# Changing a nanobody against a RimP domain protein

Our target is the ribosome maturation factor RimP N-terminal domain-containing protein from Lachnospiraceae.

Target sequence: MRHEIKKIAKITDELTTFFLEYNAKIVEIKLEETGENKIISVLAKQIDNVDEVIKEIKEHLSYERAIEMEEYYWELTGESECHDGLSLVGVMVDEASLDYSIEDSFVYVELIRKHEVQRKKK

Starting nanobody, numbered sequentially along its chain: QVQLQESGGGLVQAGGSLRLSCAASGRTLSFRSMGWFRQAPGKEREFVAAVNLDDGSTYNADSVKGRFTISRDNAKNTVSLQMNSLKPEDTAVYYCAASYEDILDTGALLYWGQGTQVTVSS

The two are predicted to dock like this:
Amino acid sequence: MRHEIKKIAKITDELTTFFLEYNAKIVEIKLEETGENKIISVLAKQIDNVDEVIKEIKEHLSYERAIEMEEYYWELTGESECHDGLSLVGVMVDEASLDYSIEDSFVYVELIRKHEVQRKKK
Amino acid sequence: QVQLQESGGGLVQAGGSLRLSCAASGRTLSFRSMGWFRQAPGKEREFVAAVNLDDGSTYNADSVKGRFTISRDNAKNTVSLQMNSLKPEDTAVYYCAASYEDILDTGALLYWGQGTQVTVSS
């Protein structure tokens, strides 16, 4: 996978930008490597519009990762200062899990990016 | 829905030992920390012990220091509390707690278990 470090950094950049645009007062990020997986965890707290944040996350992180689409989007946007929101993240991760509370104004996102994704399936 | 399930409570004579366990079920999300609180009849719920699941560091309340040992297990989001040299004053309902942040931080968002009864007889 070309540009792996930059791709991981771009994922965190897009998530951080997204939560800050919704006025999260606290954003905690953890990057972890376990076996052949990269795990990216983001806890965002004190968010003004949690219900809208959840809607955006569910809409844009439902994409299924595909190597061909990932490389295409990377060549177009990966080193760009332009932020396309969560759509780029969605094509770069294999799994996304979400927990949240509207009452407590937090969102927790856990993303898994697997090392090997050379399968050619739709 | 994350659910915490405690086990290992029961009746034991003073000076004896018990081992409590707690496991999270449902989602595959990763907690930052887990721990134990207890509530004796007529008293407020109080902190007993905590462990950071990322680095394994532990904290014990003064009242149980040297007698209780908390540890993280191999299984994700699973902890144990080894309770030695039990005293009648340790009689309480023991609650497992978990969080995406440090459970001792002010304002930490906690998930709670149902509680397990520990009774220490003279």

Nothing here is measured: every structure and every effect on binding is a computed prediction.

## 1. A108T

We begin by changing the binder's CDR3 with A108T, and what follows is a predicted impairment of binding. The alanine has no steady contact with the target, yet with threonine the complex cannot be modelled confidently. The contacts don't explain this, and we keep the starting sequence as our working design.

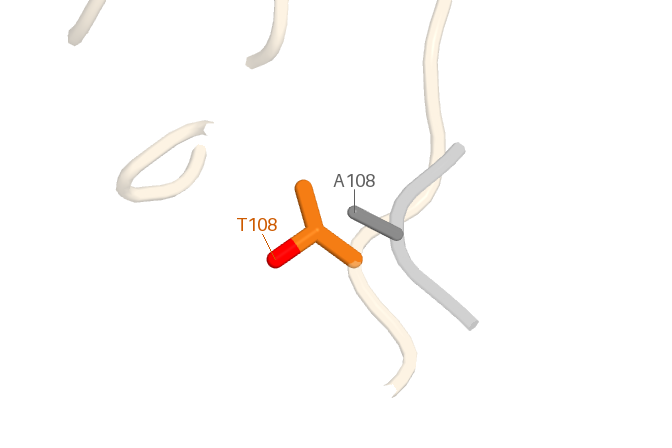
The binder's A108T, with no target residue near enough to draw; close-ups show old side chains in gray, new ones in orange and target residues in blue. The close-ups each come from a single predicted structure, whose polar contacts are dashed; some don't hold up in repeat predictions, and the text doesn't count them.

## 2. R32G and Y100F

Next, R32G in CDR1 with Y100F in CDR3 gives a large loss of predicted affinity. The binder's R32 only grazes target E28, but its Y100 hydrogen-bonds to target D99 and rests against D99, F106 and Y108. Phenylalanine lacks the hydroxyl for that bond, and glycine may loosen CDR1. With no reliable structure for the variant, we can't apportion the blame. We keep neither.

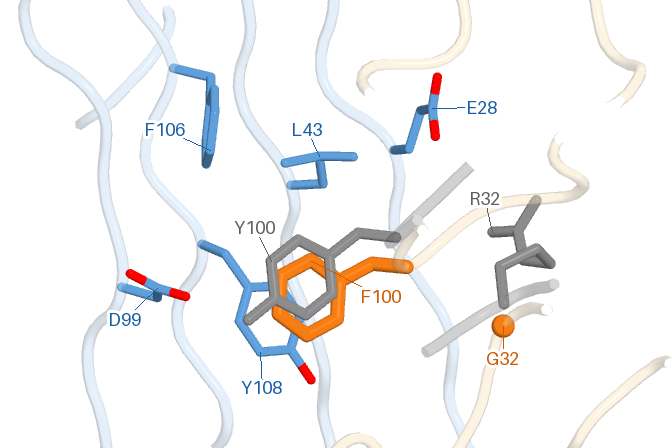
The binder's R32G and Y100F, with target E28, L43, D99, F106 and Y108.

## 3. E101D

The model says E101D, in CDR3, greatly weakens the interface. The binder's glutamate lies against target L43 and K45 and forms a salt bridge with K45, despite the like charge of target E28 nearby. Aspartate keeps the charge but is one carbon shorter, and it yields no confident placement. Reach probably matters here, so E101 stays.

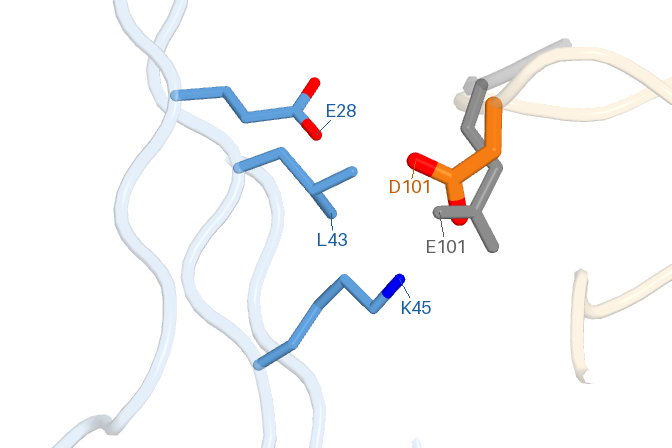
The binder's E101D, laid onto the earlier design's pose, with target E28, L43 and K45.

## 4. Y111K

Now take Y111K, in CDR3: predicted binding goes sharply upward. The tyrosine hydrogen-bonds to target D99. Lysine makes a salt bridge with that aspartate, packs against D99 and F106, and hydrogen-bonds to the backbone of the target's own Y100. A long, positive side chain seems well suited to an acidic group with an aromatic neighbour.

The binder's N-terminus joins in too. Q1 leans on target Y100 and hydrogen-bonds to its backbone, while the backbone of V2 bonds to target D99. Y111K enters the working design.

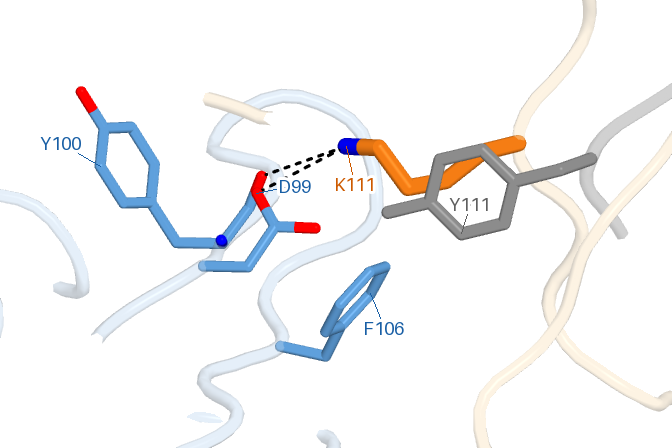
The binder's Y111K, with target D99, Y100 and F106.

## 5. S30E

We change CDR1 with S30E, and predicted binding is severely impaired. Serine hydrogen-bonds to target E110 through both backbone and side chain. Glutamate keeps only the backbone bond and brings a negative charge close to target E32, so repulsion is a likely cost. The bond from binder V2 to target D99 also goes. We stay with serine.

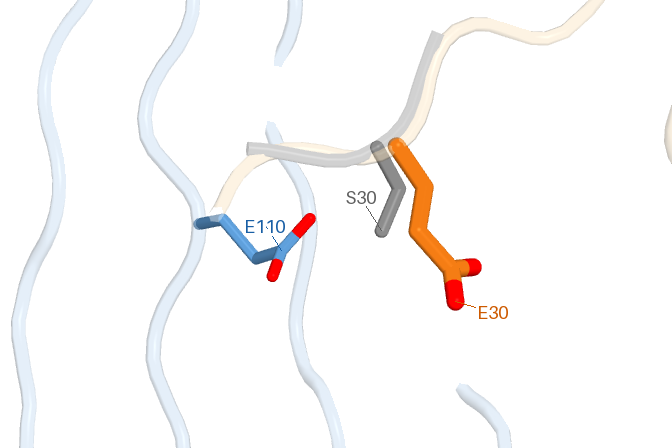
The binder's S30E, with target E110.

## 6. T28I and Y100F

Pairing T28I in CDR1 with Y100F in CDR3 brings a steep drop in predicted affinity. The binder's T28 merely brushes target S97 and E110, while its Y100 bonds to target D99 and sits against L43, D99, F106 and Y108. No dependable structure emerges. The missing hydroxyl at position 100 is again a suspect, though isoleucine could contribute. Both changes are dropped.

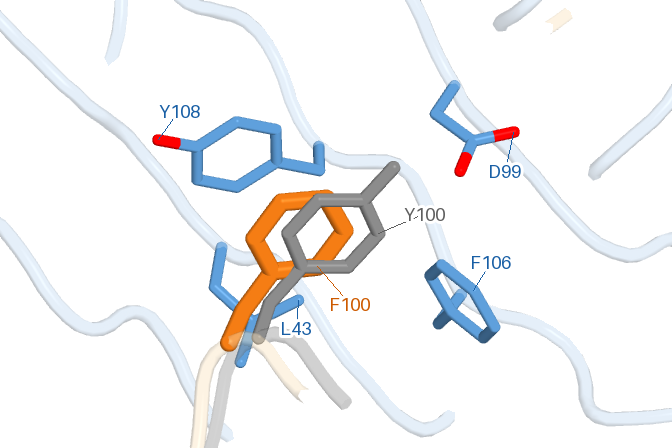
The binder's Y100F, with target L43, D99, F106 and Y108.

## 7. L29P

According to the model, L29P in CDR1 strengthens the interface. Leucine touches target S97, D99 and Y108; proline keeps those and adds L98 and E110. Its compact ring may fit closely against these strands while stiffening the loop. Binder Q1 loses its hydrogen bond to the backbone of target Y100, apparently an affordable loss. Proline joins the working design.

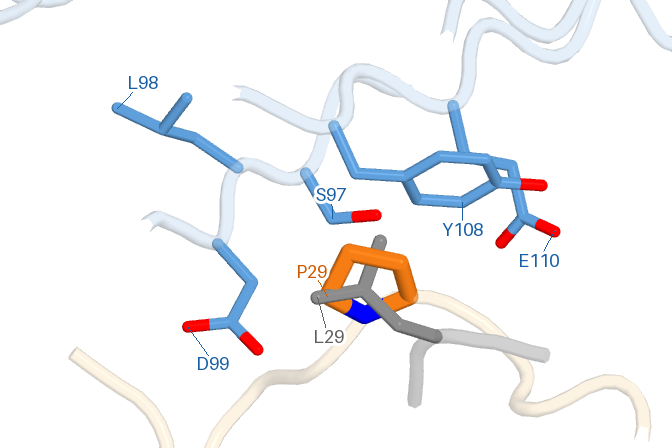
The binder's L29P, with target S97, L98, D99, Y108 and E110.

## 8. T106K

For T106K, in CDR3, predicted binding moves neither up nor down to speak of. Neither threonine nor lysine makes lasting contact with the target, so the added charge presumably has no partner to engage. We leave the threonine in place.

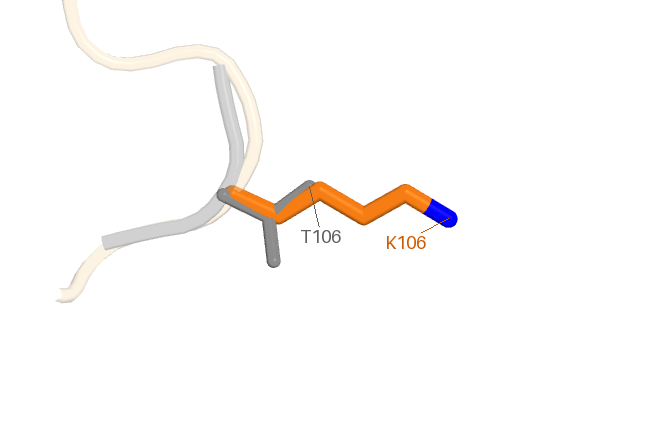
The binder's T106K, with no target residue near enough to draw.

## 9. P29I and Y100F

We make P29I in CDR1 and Y100F in CDR3, and the prediction is a major impairment. Isoleucine keeps proline's contacts except target E110. Phenylalanine still lies against target D99, F106 and Y108, but the hydrogen bond to D99 is gone.

Binder K111 also loses touch with target F106 and the backbone of target Y100, although binder Q1 regains its bond to that backbone. Either change could be responsible, and we keep neither.

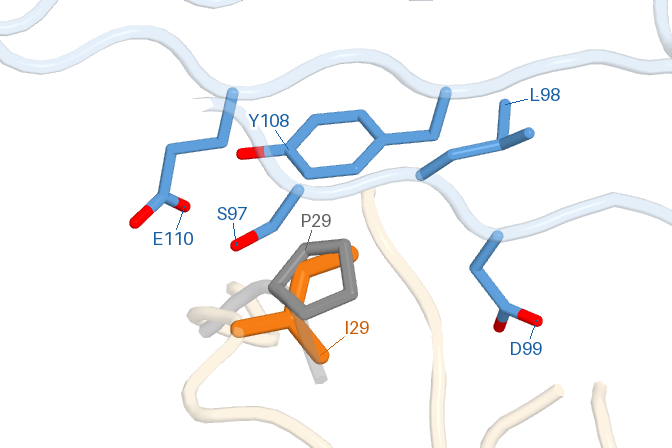
The binder's P29I, with target S97, L98, D99, Y108 and E110.

## 10. T28G and D54S

Together, T28G in CDR1 and D54S in CDR2 give a gain in predicted affinity. Threonine grazes target S97 and E110; glycine grazes only S97. The binder's D54, salt-bridged to target K30 in the starting design, hardly reaches it by now, and serine makes no steady contact.

So the contacts don't account for the gain. Glycine might help the loop bend beside proline, but we can't credit either change alone. Both go into the working design.

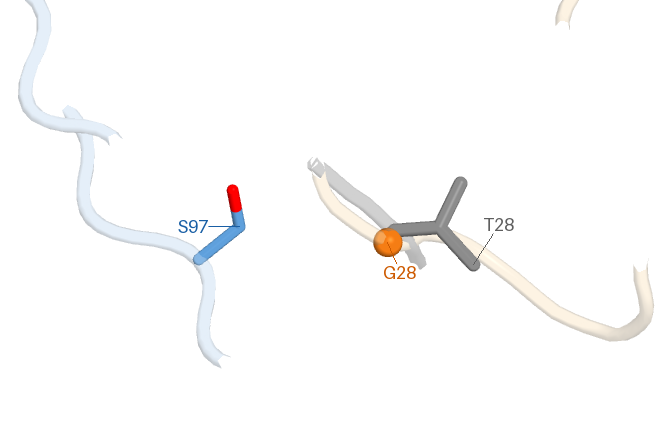
The binder's T28G, with target S97.

## 11. P29S and S54D

The model has P29S in CDR1, combined with S54D in CDR2, weakening the interface. Serine hydrogen-bonds to target S97 and still touches Y108, but gives up proline's packing against S97, L98, D99 and E110. Aspartate restores the salt bridge to target K30. Notice that new polar contacts need not make a better design: the lost packing may outweigh them. We set the pair aside.

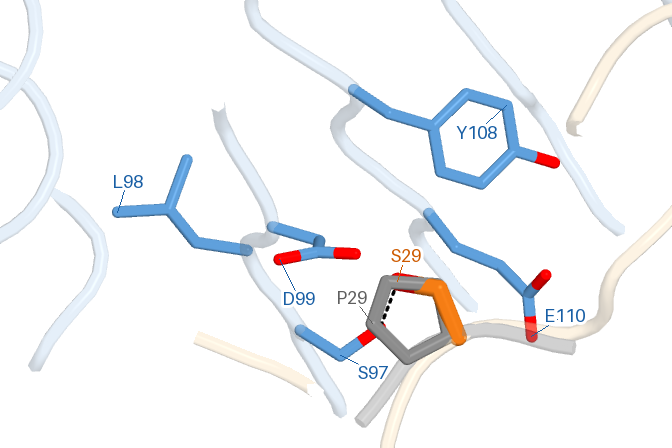
The binder's P29S, with target S97, L98, D99, Y108 and E110.

## 12. R27D and L110I

With R27D in CDR1 and L110I in CDR3, predicted binding stays about level. The binder's R27 starts out salt-bridged to target D99, but has no steady contact in the working design, and aspartate only skims target S97. At binder position 110, both leucine and isoleucine just brush target D104. These positions seem peripheral now, and we adopt neither change.

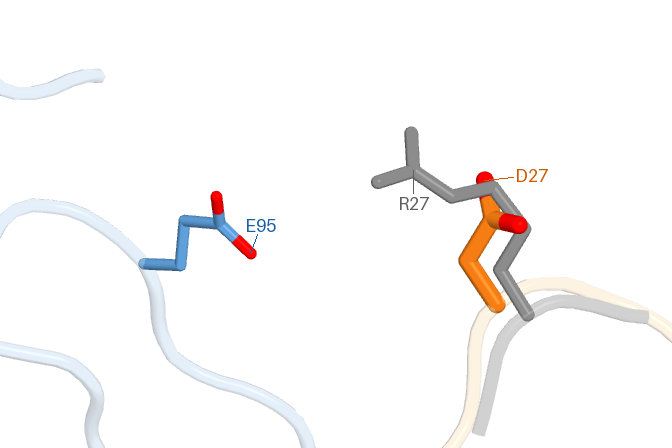
The binder's R27D, with target E95.

## 13. Y100M

We change CDR3 with Y100M alone, and predicted binding suffers badly. Tyrosine offers a hydrogen bond to target D99 and a flat ring against D99, F106 and Y108. Flexible methionine has neither hydroxyl nor ring, and the variant cannot be placed with confidence. This shows that the position matters by itself, though not which feature matters more. Tyrosine stays.

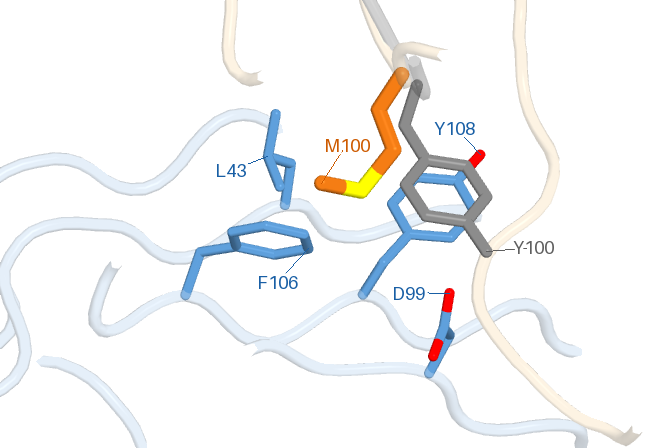
The binder's Y100M, laid onto the earlier design's pose, with target L43, D99, F106 and Y108.

## 14. P29L

Returning CDR1 to leucine with P29L costs a great deal of predicted affinity. Leucine touches only target S97 and Y108, losing L98, D99 and E110. Binder Q1 recovers its bond to the backbone of target Y100, and binder R32 no longer sits near the like charge of target K30, yet these don't compensate. This single change supports our reading that proline fits the surface better, and we retain it.

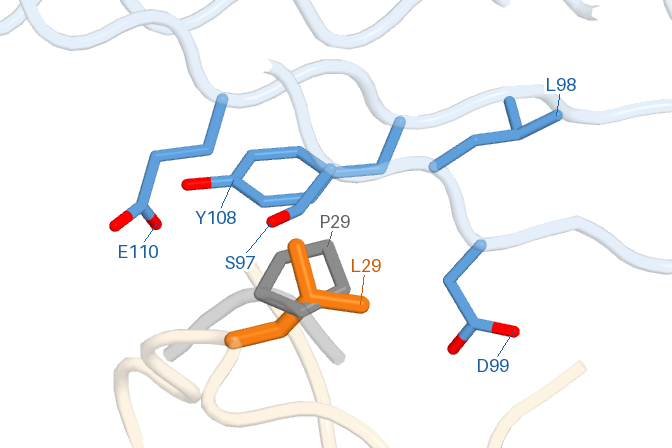
The binder's P29L, with target S97, L98, D99, Y108 and E110.

## 15. P29Y and L109E

The model says P29Y in CDR1 with L109E in CDR3 weakens the interface considerably. Tyrosine holds on to only S97 and L98 of proline's target partners. Glutamate, like the leucine before it, lies against target K45 and F106, but it puts a negative charge near target D104. The backbone of binder G107 gains a hydrogen bond to target K45. Poorer packing and repulsion are both plausible costs, and we take neither change.

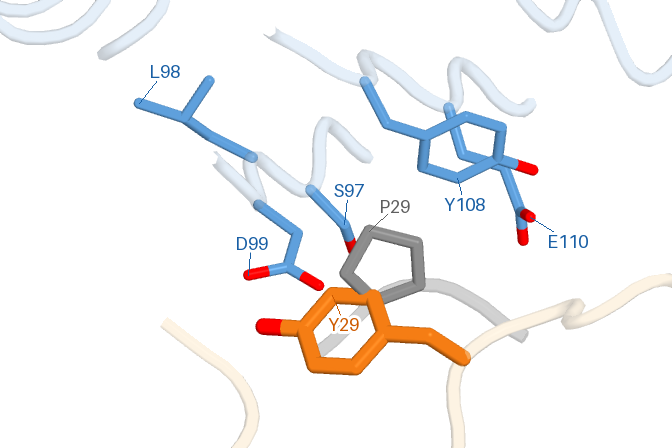
The binder's P29Y, with target S97, L98, D99, Y108 and E110.

## 16. P29W and L109E

For P29W in CDR1, again with L109E in CDR3, the predicted direction is steeply downward. Tryptophan covers target S97, L98, D99 and Y108 but misses E110, and binder S30 loses its backbone bond to that glutamate. Perhaps the bulky ring displaces the loop.

Binder E109 again touches target K45 and F106 while approaching D104, and the bond from binder G107 to K45 reappears. We can't separate the two changes, and the working design stands.

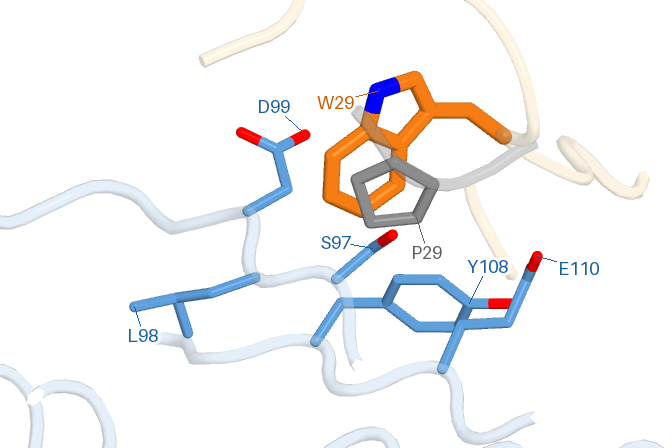
The binder's P29W, with target S97, L98, D99, Y108 and E110.

## 17. P29A and Y100A

We trim the binder with P29A in CDR1 and Y100A in CDR3, and a large predicted impairment follows. Proline spans target S97, L98, D99, Y108 and E110, while tyrosine bonds to D99 and packs against it, F106 and Y108. Methyl groups probably cannot fill those spaces, and no trustworthy complex emerges. Neither change is kept.

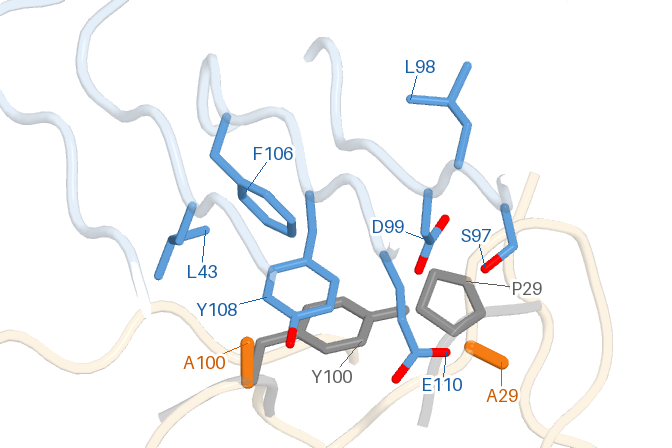
The binder's P29A and Y100A, laid onto the earlier design's pose, with target L43, S97, L98, D99, F106, Y108 and E110.

## What this target wants

Our best design is the one from step 10, carrying T28G, L29P, D54S and Y111K. It is predicted to bind far better than the start, with a confidently modelled interface.

Final sequence: QVQLQESGGGLVQAGGSLRLSCAASGRGPSFRSMGWFRQAPGKEREFVAAVNLSDGSTYNADSVKGRFTISRDNAKNTVSLQMNSLKPEDTAVYYCAASYEDILDTGALLKWGQGTQVTVSS

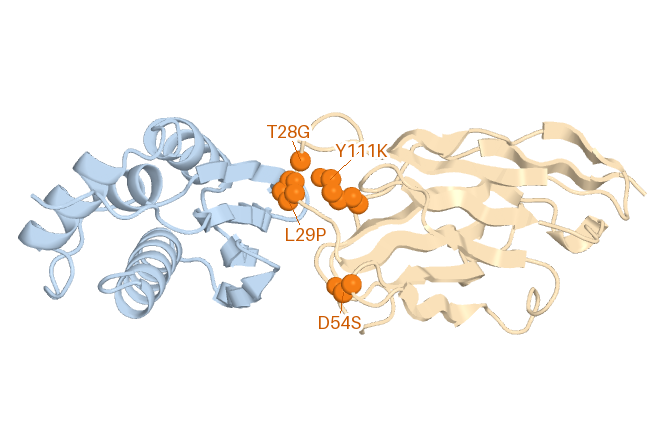
The whole final complex, with the target in pale blue, the binder in pale orange and side chains that differ from the start as orange spheres.

The predictions favor a binder gathered around target D99 and the neighbouring aromatics F106 and Y108. At binder position 111, they favor lysine, which pairs with D99 and packs against F106. At 100, they favor tyrosine, with a ring for the aromatics and a hydroxyl for D99; every variant replacing it fares far worse, although phenylalanine is never tried alone. At 29, they favor compact, rigid proline, lying across target S97 to D99, Y108 and E110.

Around that core, they favor the reach of glutamate at binder 101 toward target K45, a small serine at 30 with its backbone bonded to target E110, and leucine at 109 against target K45 and F106. The binder's N-terminus adds contacts with target D99 and Y100. G28 and S54 are supported only as a pair.

They argue against shortening binder E101 or replacing P29, A108T is unexplainedly costly, and acidic side chains near the target's own acids are best avoided: at binder 30 and, less certainly, at 109. The changes tried at the peripheral positions 27, 106 and 110 offer no predicted benefit.